# How a nanobody engages an acidic face of an acyl carrier protein

The target is an acyl carrier protein from Streptosporangiales, and the binder is a nanobody, numbered sequentially along the chain shown.

Target sequence: MAEPRLTYEELAEIVARCTGVTVEPAALEPPTVRFEELDVDSLGVLSIVAELERRHRLVLGPDAEDTTTPRELLNLVNDLAANGE

Starting binder sequence: QVQLVETGGGLVQAGGSLRLSCAASGNVRVIIRMGWYRQAPGKQRELVAAITSSGSTNYADSVQGRFTISRDNAKNAVYLQMNSLTPEDTAVYFCNARRAGFVESGGEIDYWGQGTQVTVSS

This is the structural model for those sequences.
């Protein structure tokens, strides 16, 4: 079940929409870049997680708000999509 | 599918220490929280400690200050250091991993290990 995958382009759009922080998709790709370094705080991460859950019909759970890097969050979403239900 | 393997249980005298280990394998990338629960005979399973992928921890009041949960992200493993043990800590300890899910599938899913016995003698 190969389904639409979250891209860094979409994630950058969601970051901008939810937090007002404009980032290039490429800035989200490094595995060591944290949301905090992009001026996205925990409330911002909460909003991003909620939007991902809405768009992709996921339950990431309250613990997903502790995700510290955009790559980690993107991988979580895409690994769920690839492994289906 | 996620598989959990616990080690480190056993018999220890009151005041002693034990370290439990749990290694996860399989589709570990969707795990968002790991932790330990325990169940004494005739009692309900209760949370002991949990740790998120980012390292945030949560402890039951009864173990706060005595037990420490930690994780090794590279090994997909969590550890429970149990100090100042008392007979009331005697139970089967279960490793738990919680994964994200889909709305249509009922949401989050929990995986459980087989359990390891911890016995604290007086």
């Amino acid at each position: 079940m190969a389904e639409p995958r979250l891209t860094y382009e979409e994630l950058a759009e969601i970051v901008a929409r939810c937090t007002g922080v404009t980032v290039e998709p490429a800035a989200l790709e490094p595995p060591t870049v944290r949301f905090e370094e992009l001026d996205v705080d925990s409330l911002g991460v909460l909003s991003i997680v909620a939007e991902l859950e809405r768009r992709h019909r996921l339950v990431l759970g309250p613990d997903a708000e502790d995700t510290t890097t955009p790559r980690e969050l993107l991988n979580l979403v895409n690994d769920l999509a690839a492994n289906g239900e | 599918q996620v598989q959990l393997v616990e080690t480190g249980g056993g018999l220890v005298q009151a005041g002693g220490s034990l370290r439990l280990s749990c290694a996860a394998s399989g589709n570990v990338r969707v795990i968002i929280r790991m932790g330990w629960y325990r169940q004494a005979p005739g009692k309900q399973r209760e949370l002991v400690a949990a740790i998120t992928s980012s390292g945030s921890t949560n402890y039951a009041d009864s173990v706060q200050g005595r037990f420490t949960i930690s994780r090794d992200n590279a090994k997909n493993a969590v550890y429970l250091q149990m100090n100042s043990l008392t007979p009331e800590d005697t139970a089967v300890y279960f490793c738990n991993a919680r994964r994200a899910g889909f709305v249509e599938s009922g949401g989050e899913i929990d995986y459980w290990g087989q359990g390891t016995q911890v016995t604290v003698s007086s």

The structures and binding effects described here are all computed predictions; none has been measured.

## 1. Ser54 to Ile with Glu108 to Pro

In silico, replacing Ser54 with Ile and Glu108 with Pro should lower affinity for the target. The starting design therefore remained the current lead. In that design, Ser54 in CDR2 sat against target Asp66, while Glu108 in CDR3 lay near target Asp63, an unfavorable pairing of two negative charges. Removing the acid did not rescue the variant. Its interface was not modelled reliably enough to read new contacts for either residue. Proline may have restricted the CDR3 backbone, but the two replacements came together and their effects cannot be separated.

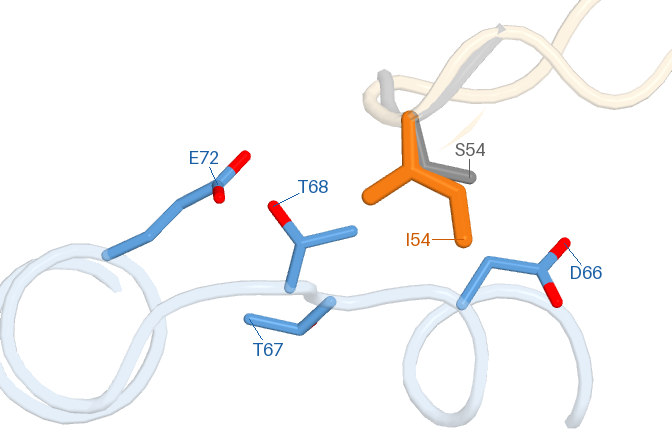
Close-up of Ser54 to Ile, with the variant laid onto the earlier design's pose: old side chain gray, new one orange, and target residues Asp66, Thr67, Thr68 and Glu72 blue. Here and below, any dashes link polar atoms that lie close in one sampled model; the discussion ignores those that don't recur across predictions.

## 2. Val103 to Thr with Gly107 to Arg

Introduced into this binder together, Val103 to Thr and Gly107 to Arg were a predicted setback for binding, and the starting design stayed in the lead. Val103, in CDR3, paired backbone to backbone with target Arg57 and also packed against it. Gly107 made only marginal contact with target Val59. No dependable placement emerged for either new side chain. One plausible contributor is the bulk and charge of arginine where glycine had been, though the pair does not show which replacement mattered.

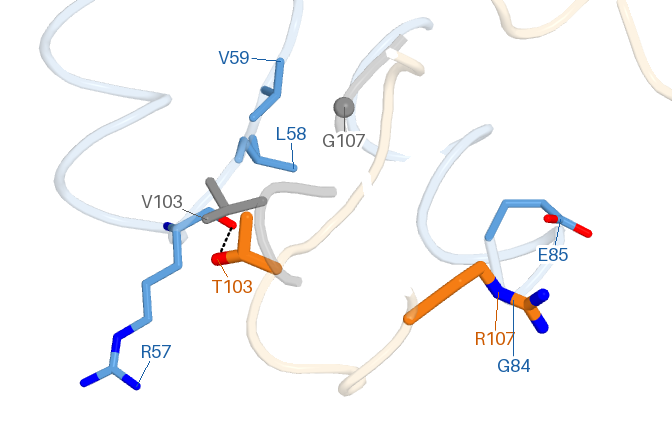
Close-up of Val103 to Thr and Gly107 to Arg, with target residues Arg57, Leu58, Val59, Gly84 and Glu85.

## 3. Val103 to Pro

Taken on its own, Val103 to Pro appears to be binding-neutral in the predictions, so the starting design was kept. The valine's backbone hydrogen bond to target Arg57 disappeared, as did the contact between binder Phe102 and target Glu85. In exchange, Pro103 packed against target Arg57, Leu58 and Val59, and binder Ile32 reached target Asp63. The broader packing may have offset the lost hydrogen bond.

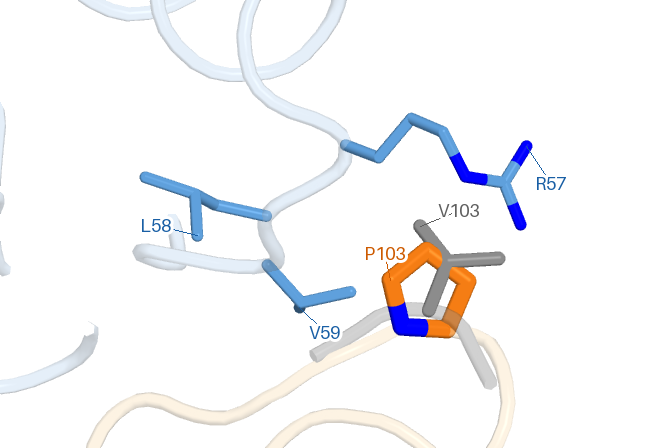
Close-up of Val103 to Pro, with target residues Arg57, Leu58 and Val59.

## 4. Arg99 to Asn

Arg99 to Asn weakens binding by a large margin, according to the predictions, and was not carried forward. In the current lead, still the starting design, Arg99 in CDR3 formed a salt bridge with target Glu85. Asparagine is polar but uncharged, so it cannot replace that ionic interaction. Its own contacts could not be assigned with confidence. Loss of the positive charge opposite Glu85 is a reasonable explanation for the drop.

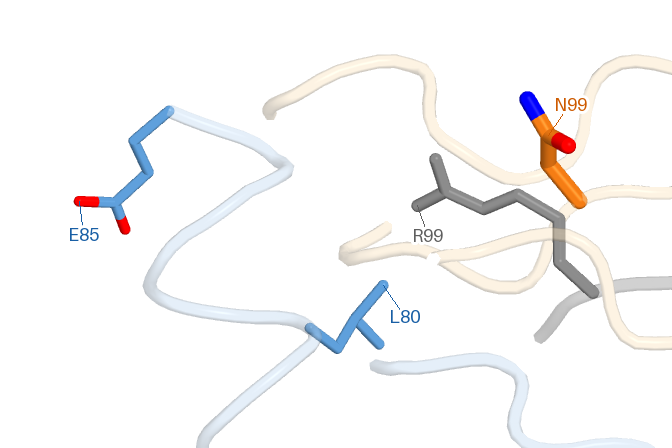
Close-up of Arg99 to Asn, with target residues Leu80 and Glu85.

## 5. Glu104 to Asp

In silico, Glu104 to Asp should not alter affinity for the target, and the starting design remained the lead. Glu104, in CDR3, both packed against target Arg57 and formed a salt bridge with it. The shorter aspartate kept the salt bridge but lost the packing. Retaining the negative charge opposite Arg57 probably explains why so little changed.

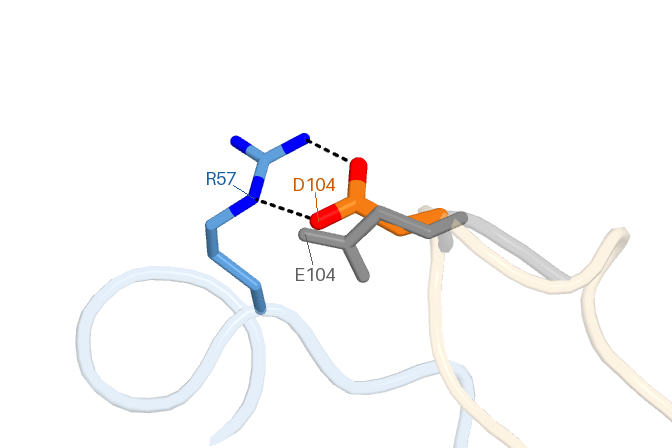
Close-up of Glu104 to Asp, with target residue Arg57.

## 6. Ser54 to Phe

Introduced into this binder, Ser54 to Phe was a predicted improvement for binding, and it became the new current lead. The small serine in CDR2 had touched only target Asp66. Phe54 instead packed across target Asp63, Ala64, Thr67 and Leu76. The hydrogen bond between binder Asn27 and target Asn83 was lost, yet the prediction still favored the variant. The larger aromatic surface likely accounts for the gain.

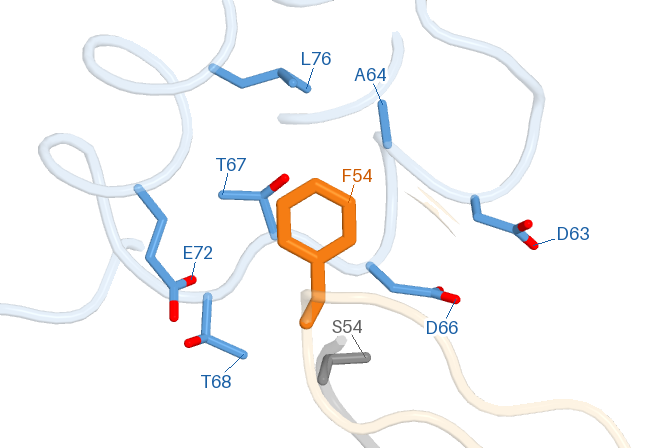
Close-up of Ser54 to Phe, with target residues Asp63, Ala64, Asp66, Thr67, Thr68, Glu72 and Leu76.

## 7. Glu108 to Trp

Taken on its own, Glu108 to Trp appears to disfavor binding in the model. The lead carrying Phe54 was retained. Glu108 had packed against target Val59; Trp108 kept that contact and added target Gly61. Binder Ser105 also gained a hydrogen bond to the backbone of target Glu85. However, Phe54 lost its contacts with target Asp63 and Leu76. The bulk of tryptophan may have been accommodated at the expense of that CDR2 packing.

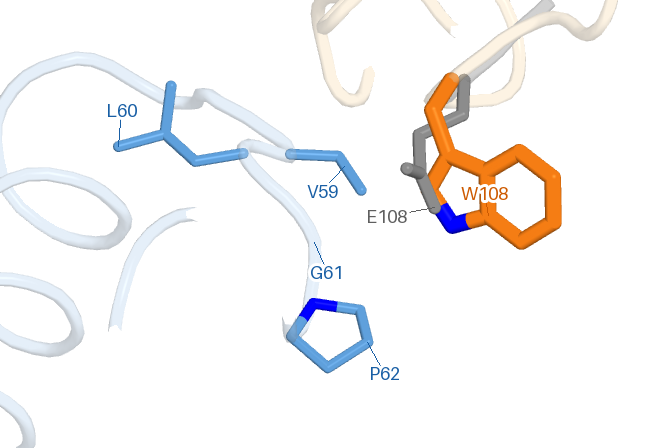
Close-up of Glu108 to Trp, with target residues Val59, Leu60, Gly61 and Pro62.

## 8. Phe102 to Ser with Val103 to Leu

Together, Phe102 to Ser and Val103 to Leu weaken binding in the prediction, leaving the Phe54 design in the lead. Phe102, in CDR3, had packed against target Leu58, Leu80 and Gly84. Ser102 made only slight contacts around that site. Leu103 preserved both the backbone pairing and the packing with target Arg57. Elsewhere, Asn27 regained its hydrogen bond to target Asn83, but Ser56 lost one to target Asp66. The lost aromatic surface at position 102 is the likelier problem, although the paired replacements do not prove it.

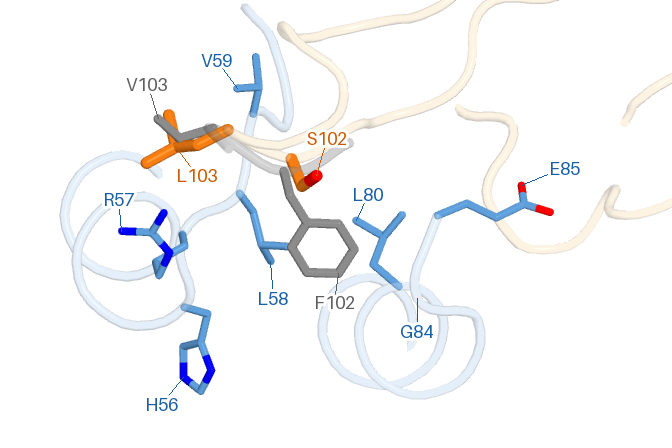
Close-up of Phe102 to Ser and Val103 to Leu, with target residues His56, Arg57, Leu58, Val59, Leu80, Gly84 and Glu85.

## 9. Phe54 to Asp

In silico, Phe54 to Asp should lower affinity for the target, so Phe54 stayed in the current lead. The phenylalanine had packed against target Asp63, Ala64, Thr67 and Leu76. With aspartate there, no trustworthy set of contacts could be assigned. Aspartate gives up the aromatic surface and adds a negative charge near target Asp63 and Asp66, where repulsion would be expected.

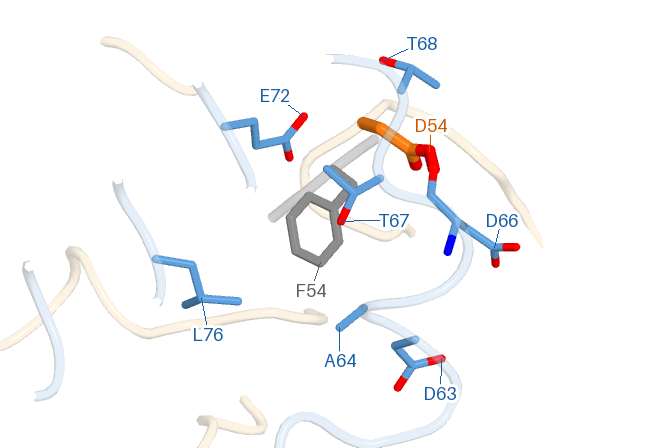
Close-up of Phe54 to Asp, with target residues Asp63, Ala64, Asp66, Thr67, Thr68, Glu72 and Leu76.

## 10. Ser56 to Val

Introduced into this binder, Ser56 to Val was a neutral change for predicted binding, and the lead did not change. Ser56, in CDR2, both hydrogen-bonded to and packed against target Asp66; Val56 kept only the packing. Phe54 lost contacts with target Asp63, Ala64 and Leu76, while binder Arg33 gained one with Asp63. These contact changes do not clearly explain the unchanged prediction.

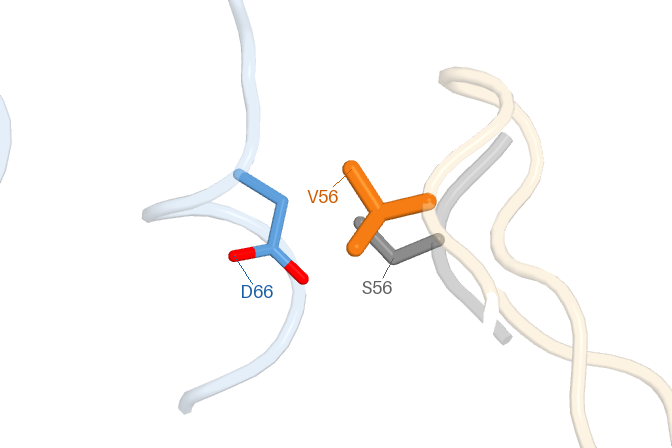
Close-up of Ser56 to Val, with target residue Asp66.

## 11. Asn27 to His

Taken on its own, Asn27 to His appears to be binding-neutral by prediction, and Asn27 was retained. The asparagine side chain, in CDR1, had hydrogen-bonded to the backbone of target Asn83. His27 made only a glancing contact with that residue. Phe54 again lost contacts with target Asp63, Ala64 and Leu76, and Arg33 again gained Asp63. The modest role of the original hydrogen bond may explain the tolerance, but the wider rearrangement leaves this uncertain.

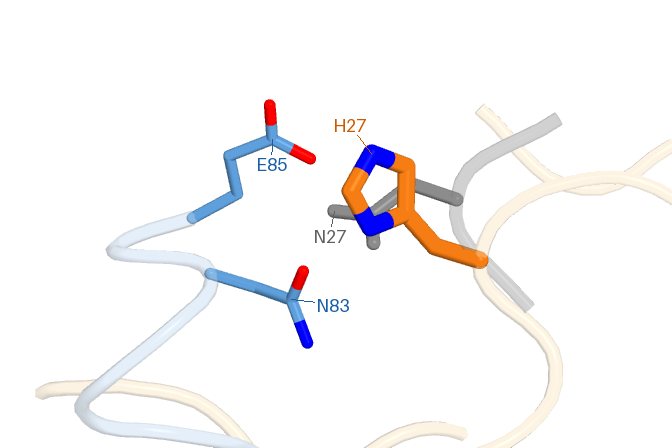
Close-up of Asn27 to His, with target residues Asn83 and Glu85.

## 12. Gly101 to Trp with Phe102 to Ser

Gly101 to Trp and Phe102 to Ser, made together, weaken binding severely in the prediction. The Phe54 design remained the lead. Gly101, in CDR3, had paired backbone to backbone with target Val59, beside Phe102 and its packing on target Leu58, Leu80 and Gly84. Neither new residue could be placed confidently. A large tryptophan may not fit where glycine sits close to the target, but the loss of Phe102 could also contribute.

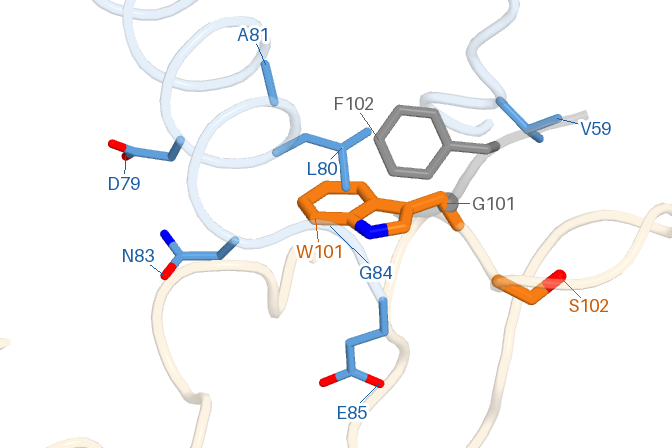
Close-up of Phe102 to Ser and Gly101 to Trp, with the variant laid onto the earlier design's pose and target residues Val59, Asp79, Leu80, Ala81, Asn83, Gly84 and Glu85.

## 13. Ser53 to Arg

In silico, Ser53 to Arg should raise affinity for the target, and the variant became the current lead, now carrying both Arg53 and Phe54. Ser53, in CDR2, had made no lasting contact with the target. Arg53 packed against target Leu76 and formed a salt bridge with target Asp79. Phe54 gave up Leu76, and Ser56 lost its hydrogen bond to target Asp66. The new ionic interaction probably outweighed those losses.

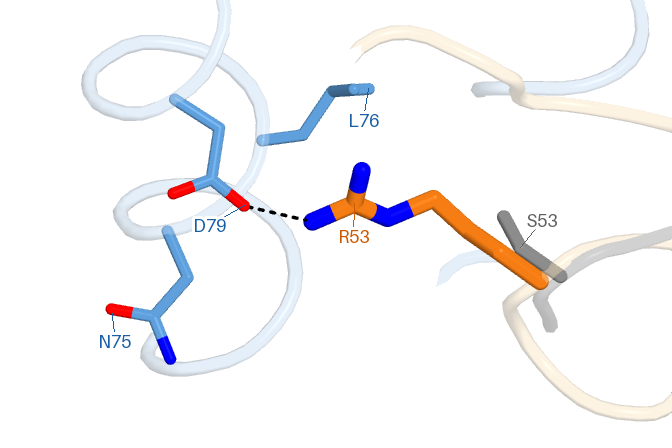
Close-up of Ser53 to Arg, with target residues Asn75, Leu76 and Asp79.

## 14. Arg33 to Lys with Arg53 to Tyr

Introduced together, Arg33 to Lys and Arg53 to Tyr were a predicted setback for binding, so both arginines were kept. Lys33, in CDR1, still packed against target Asp63 and gained a salt bridge with it. Tyr53 still packed against target Leu76, but a hydrogen bond to target Asp79 replaced the arginine's salt bridge. Binder Asn27 also lost its contacts with target Asn83. Loss of positive charge at position 53 may have contributed, though the pair leaves the cause unresolved.

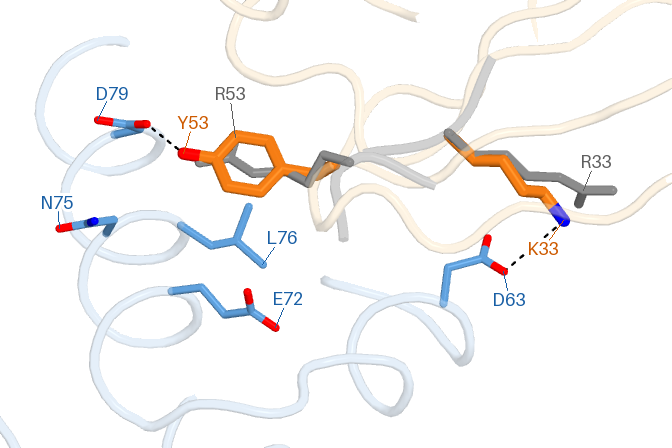
Close-up of Arg53 to Tyr and Arg33 to Lys, with target residues Asp63, Glu72, Asn75, Leu76 and Asp79.

## 15. Arg53 to Glu with Val103 to Pro

Taken together, Arg53 to Glu and Val103 to Pro appear to disfavor binding strongly in the predictions, and the lead was unchanged. Arg53 had bridged to target Asp79, while Val103 had paired with and packed against target Arg57. No convincing placement was obtained for either replacement. Glutamate would put a negative charge near Asp79, a likely source of repulsion. Proline had been neutral in the starting design, but that does not establish its effect here.

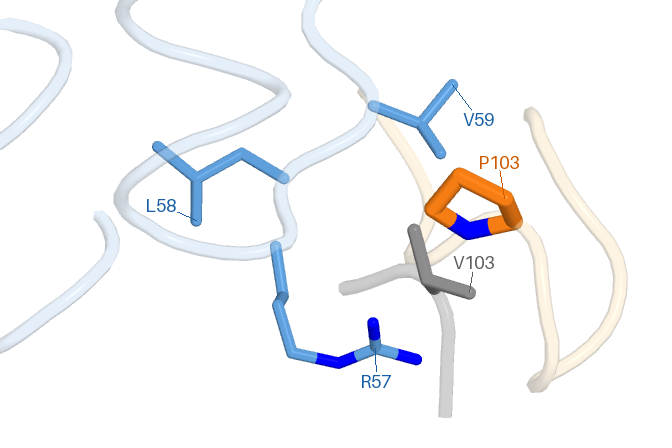
Close-up of Val103 to Pro, with the variant laid onto the earlier design's pose and target residues Arg57, Leu58 and Val59.

## 16. Arg29 to Tyr

Arg29 to Tyr has no effect on binding in the prediction, and Arg29 was retained. In CDR1, Arg29 had packed against target Asp79 and Asn83 and formed a salt bridge with Asp79. Tyr29 lost the salt bridge but kept both packing contacts, which may explain the tolerance. Elsewhere, Ser105 gained a hydrogen bond to the backbone of target Glu85, while Glu104 lost its packing on target Arg57.

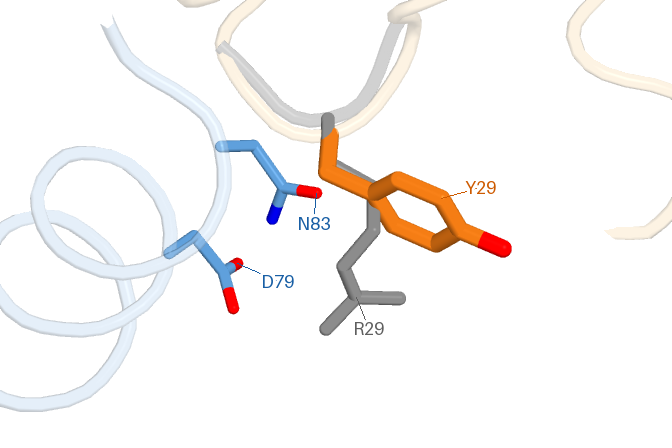
Close-up of Arg29 to Tyr, with target residues Asp79 and Asn83.

## 17. Arg33 to Ser

In silico, Arg33 to Ser should lower affinity for the target, so the lead kept its arginine. Arg33 had packed against target Asp63; Ser33 hydrogen-bonded to the same residue instead. The nearby clash of like charges between binder Glu108 and Asp63 was also relieved, yet the prediction worsened. Serine's smaller size and lack of positive charge probably make it a poorer partner for this acidic site.

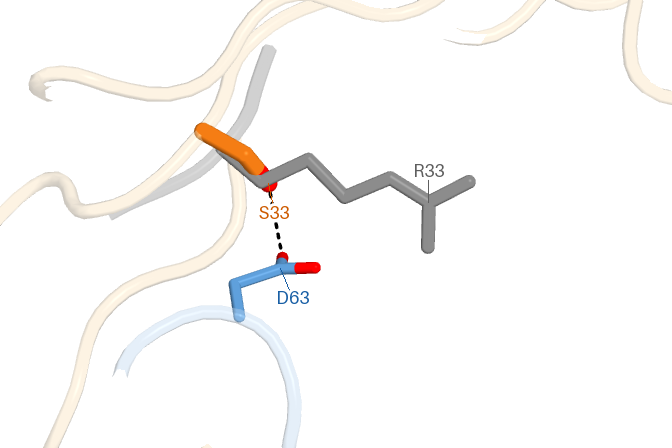
Close-up of Arg33 to Ser, with target residue Asp63.

## 18. Thr52 to Asn with Glu108 to Leu

Introduced together, Thr52 to Asn and Glu108 to Leu were a predicted improvement for binding, and both entered the new current lead. Asn52, in CDR2, kept the threonine's packing on target Asp63 and added hydrogen bonds to target Asp63 and Asp66. Leu108 kept the glutamate's contact with target Val59, added Gly61 and removed the negative charge near Asp63. Ser56 also regained its hydrogen bond to Asp66. Both changes look chemically favorable, but their contributions were not separated.

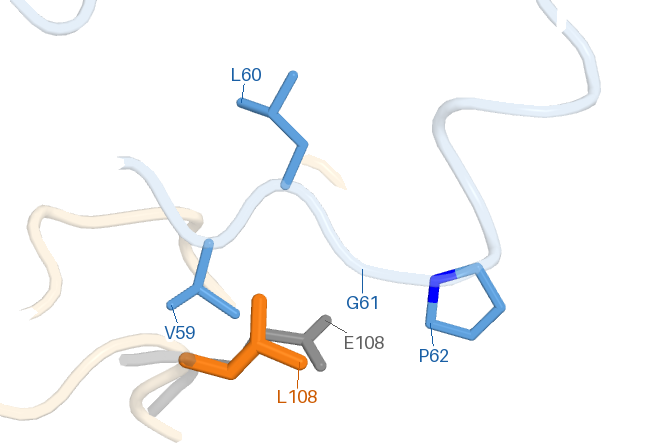
Close-up of Glu108 to Leu, with target residues Val59, Leu60, Gly61 and Pro62.

## 19. Leu108 to Arg

Taken on its own, Leu108 to Arg appears to disfavor binding in the predictions, and Leu108 was retained. Leu108 had packed against target Val59 and Gly61, whereas Arg108 kept only Val59. Despite its positive charge, it gained no recorded contact with nearby Asp63. An uncharged, nonpolar side chain of moderate size probably suits this spot better.

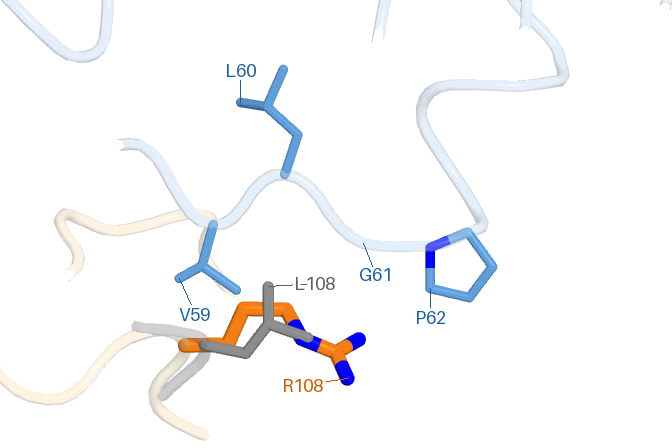
Close-up of Leu108 to Arg, with target residues Val59, Leu60, Gly61 and Pro62.

## The final design

The overall best was the design carrying Asn52, Arg53, Phe54 and Leu108. It is predicted to bind far better than the starting nanobody.

Final binder sequence: QVQLVETGGGLVQAGGSLRLSCAASGNVRVIIRMGWYRQAPGKQRELVAAINRFGSTNYADSVQGRFTISRDNAKNAVYLQMNSLTPEDTAVYFCNARRAGFVESGGLIDYWGQGTQVTVSS

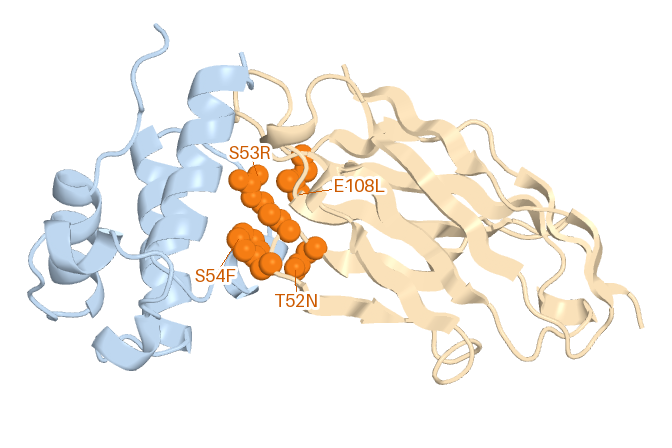
The whole final complex, with the target pale blue, the binder pale orange, and the side chains that differ from the start shown as orange spheres.

## What this target wants from a binder

The predictions favor a binder that matches the target's acidic helical surface with positive and polar side chains, while placing nonpolar groups over its less polar patches. In CDR2, Phe54 offers broad packing around target Asp63, Ala64 and Thr67, and Arg53 pairs with target Asp79. Aspartate at 54 was unfavorable, and the variant with glutamate at 53 fared much worse, although that one also changed Val103. Asn52 can hydrogen-bond to target Asp63 and Asp66, but its benefit was seen only alongside Leu108.

In CDR1, Arg33 is worth keeping near Asp63, since serine was predicted to be worse. Positions 27 and 29 were more forgiving: histidine and tyrosine, respectively, were neutral. So was valine at position 56 in CDR2.

In CDR3, a positive charge at 99 suits target Glu85, and a negative charge at 104 suits target Arg57, where aspartate served as well as glutamate. Position 108 favors leucine over arginine against target Val59 and Gly61, and tryptophan did worse than the original glutamate. Phe102 and Gly101 are best preserved, with some doubt because they were tested only in combinations. Val103 tolerated proline in the starting design, but no replacement there improved the prediction. Above all, the predictions caution against adding negative charge beside the target's acids and against assuming that a larger side chain will always help.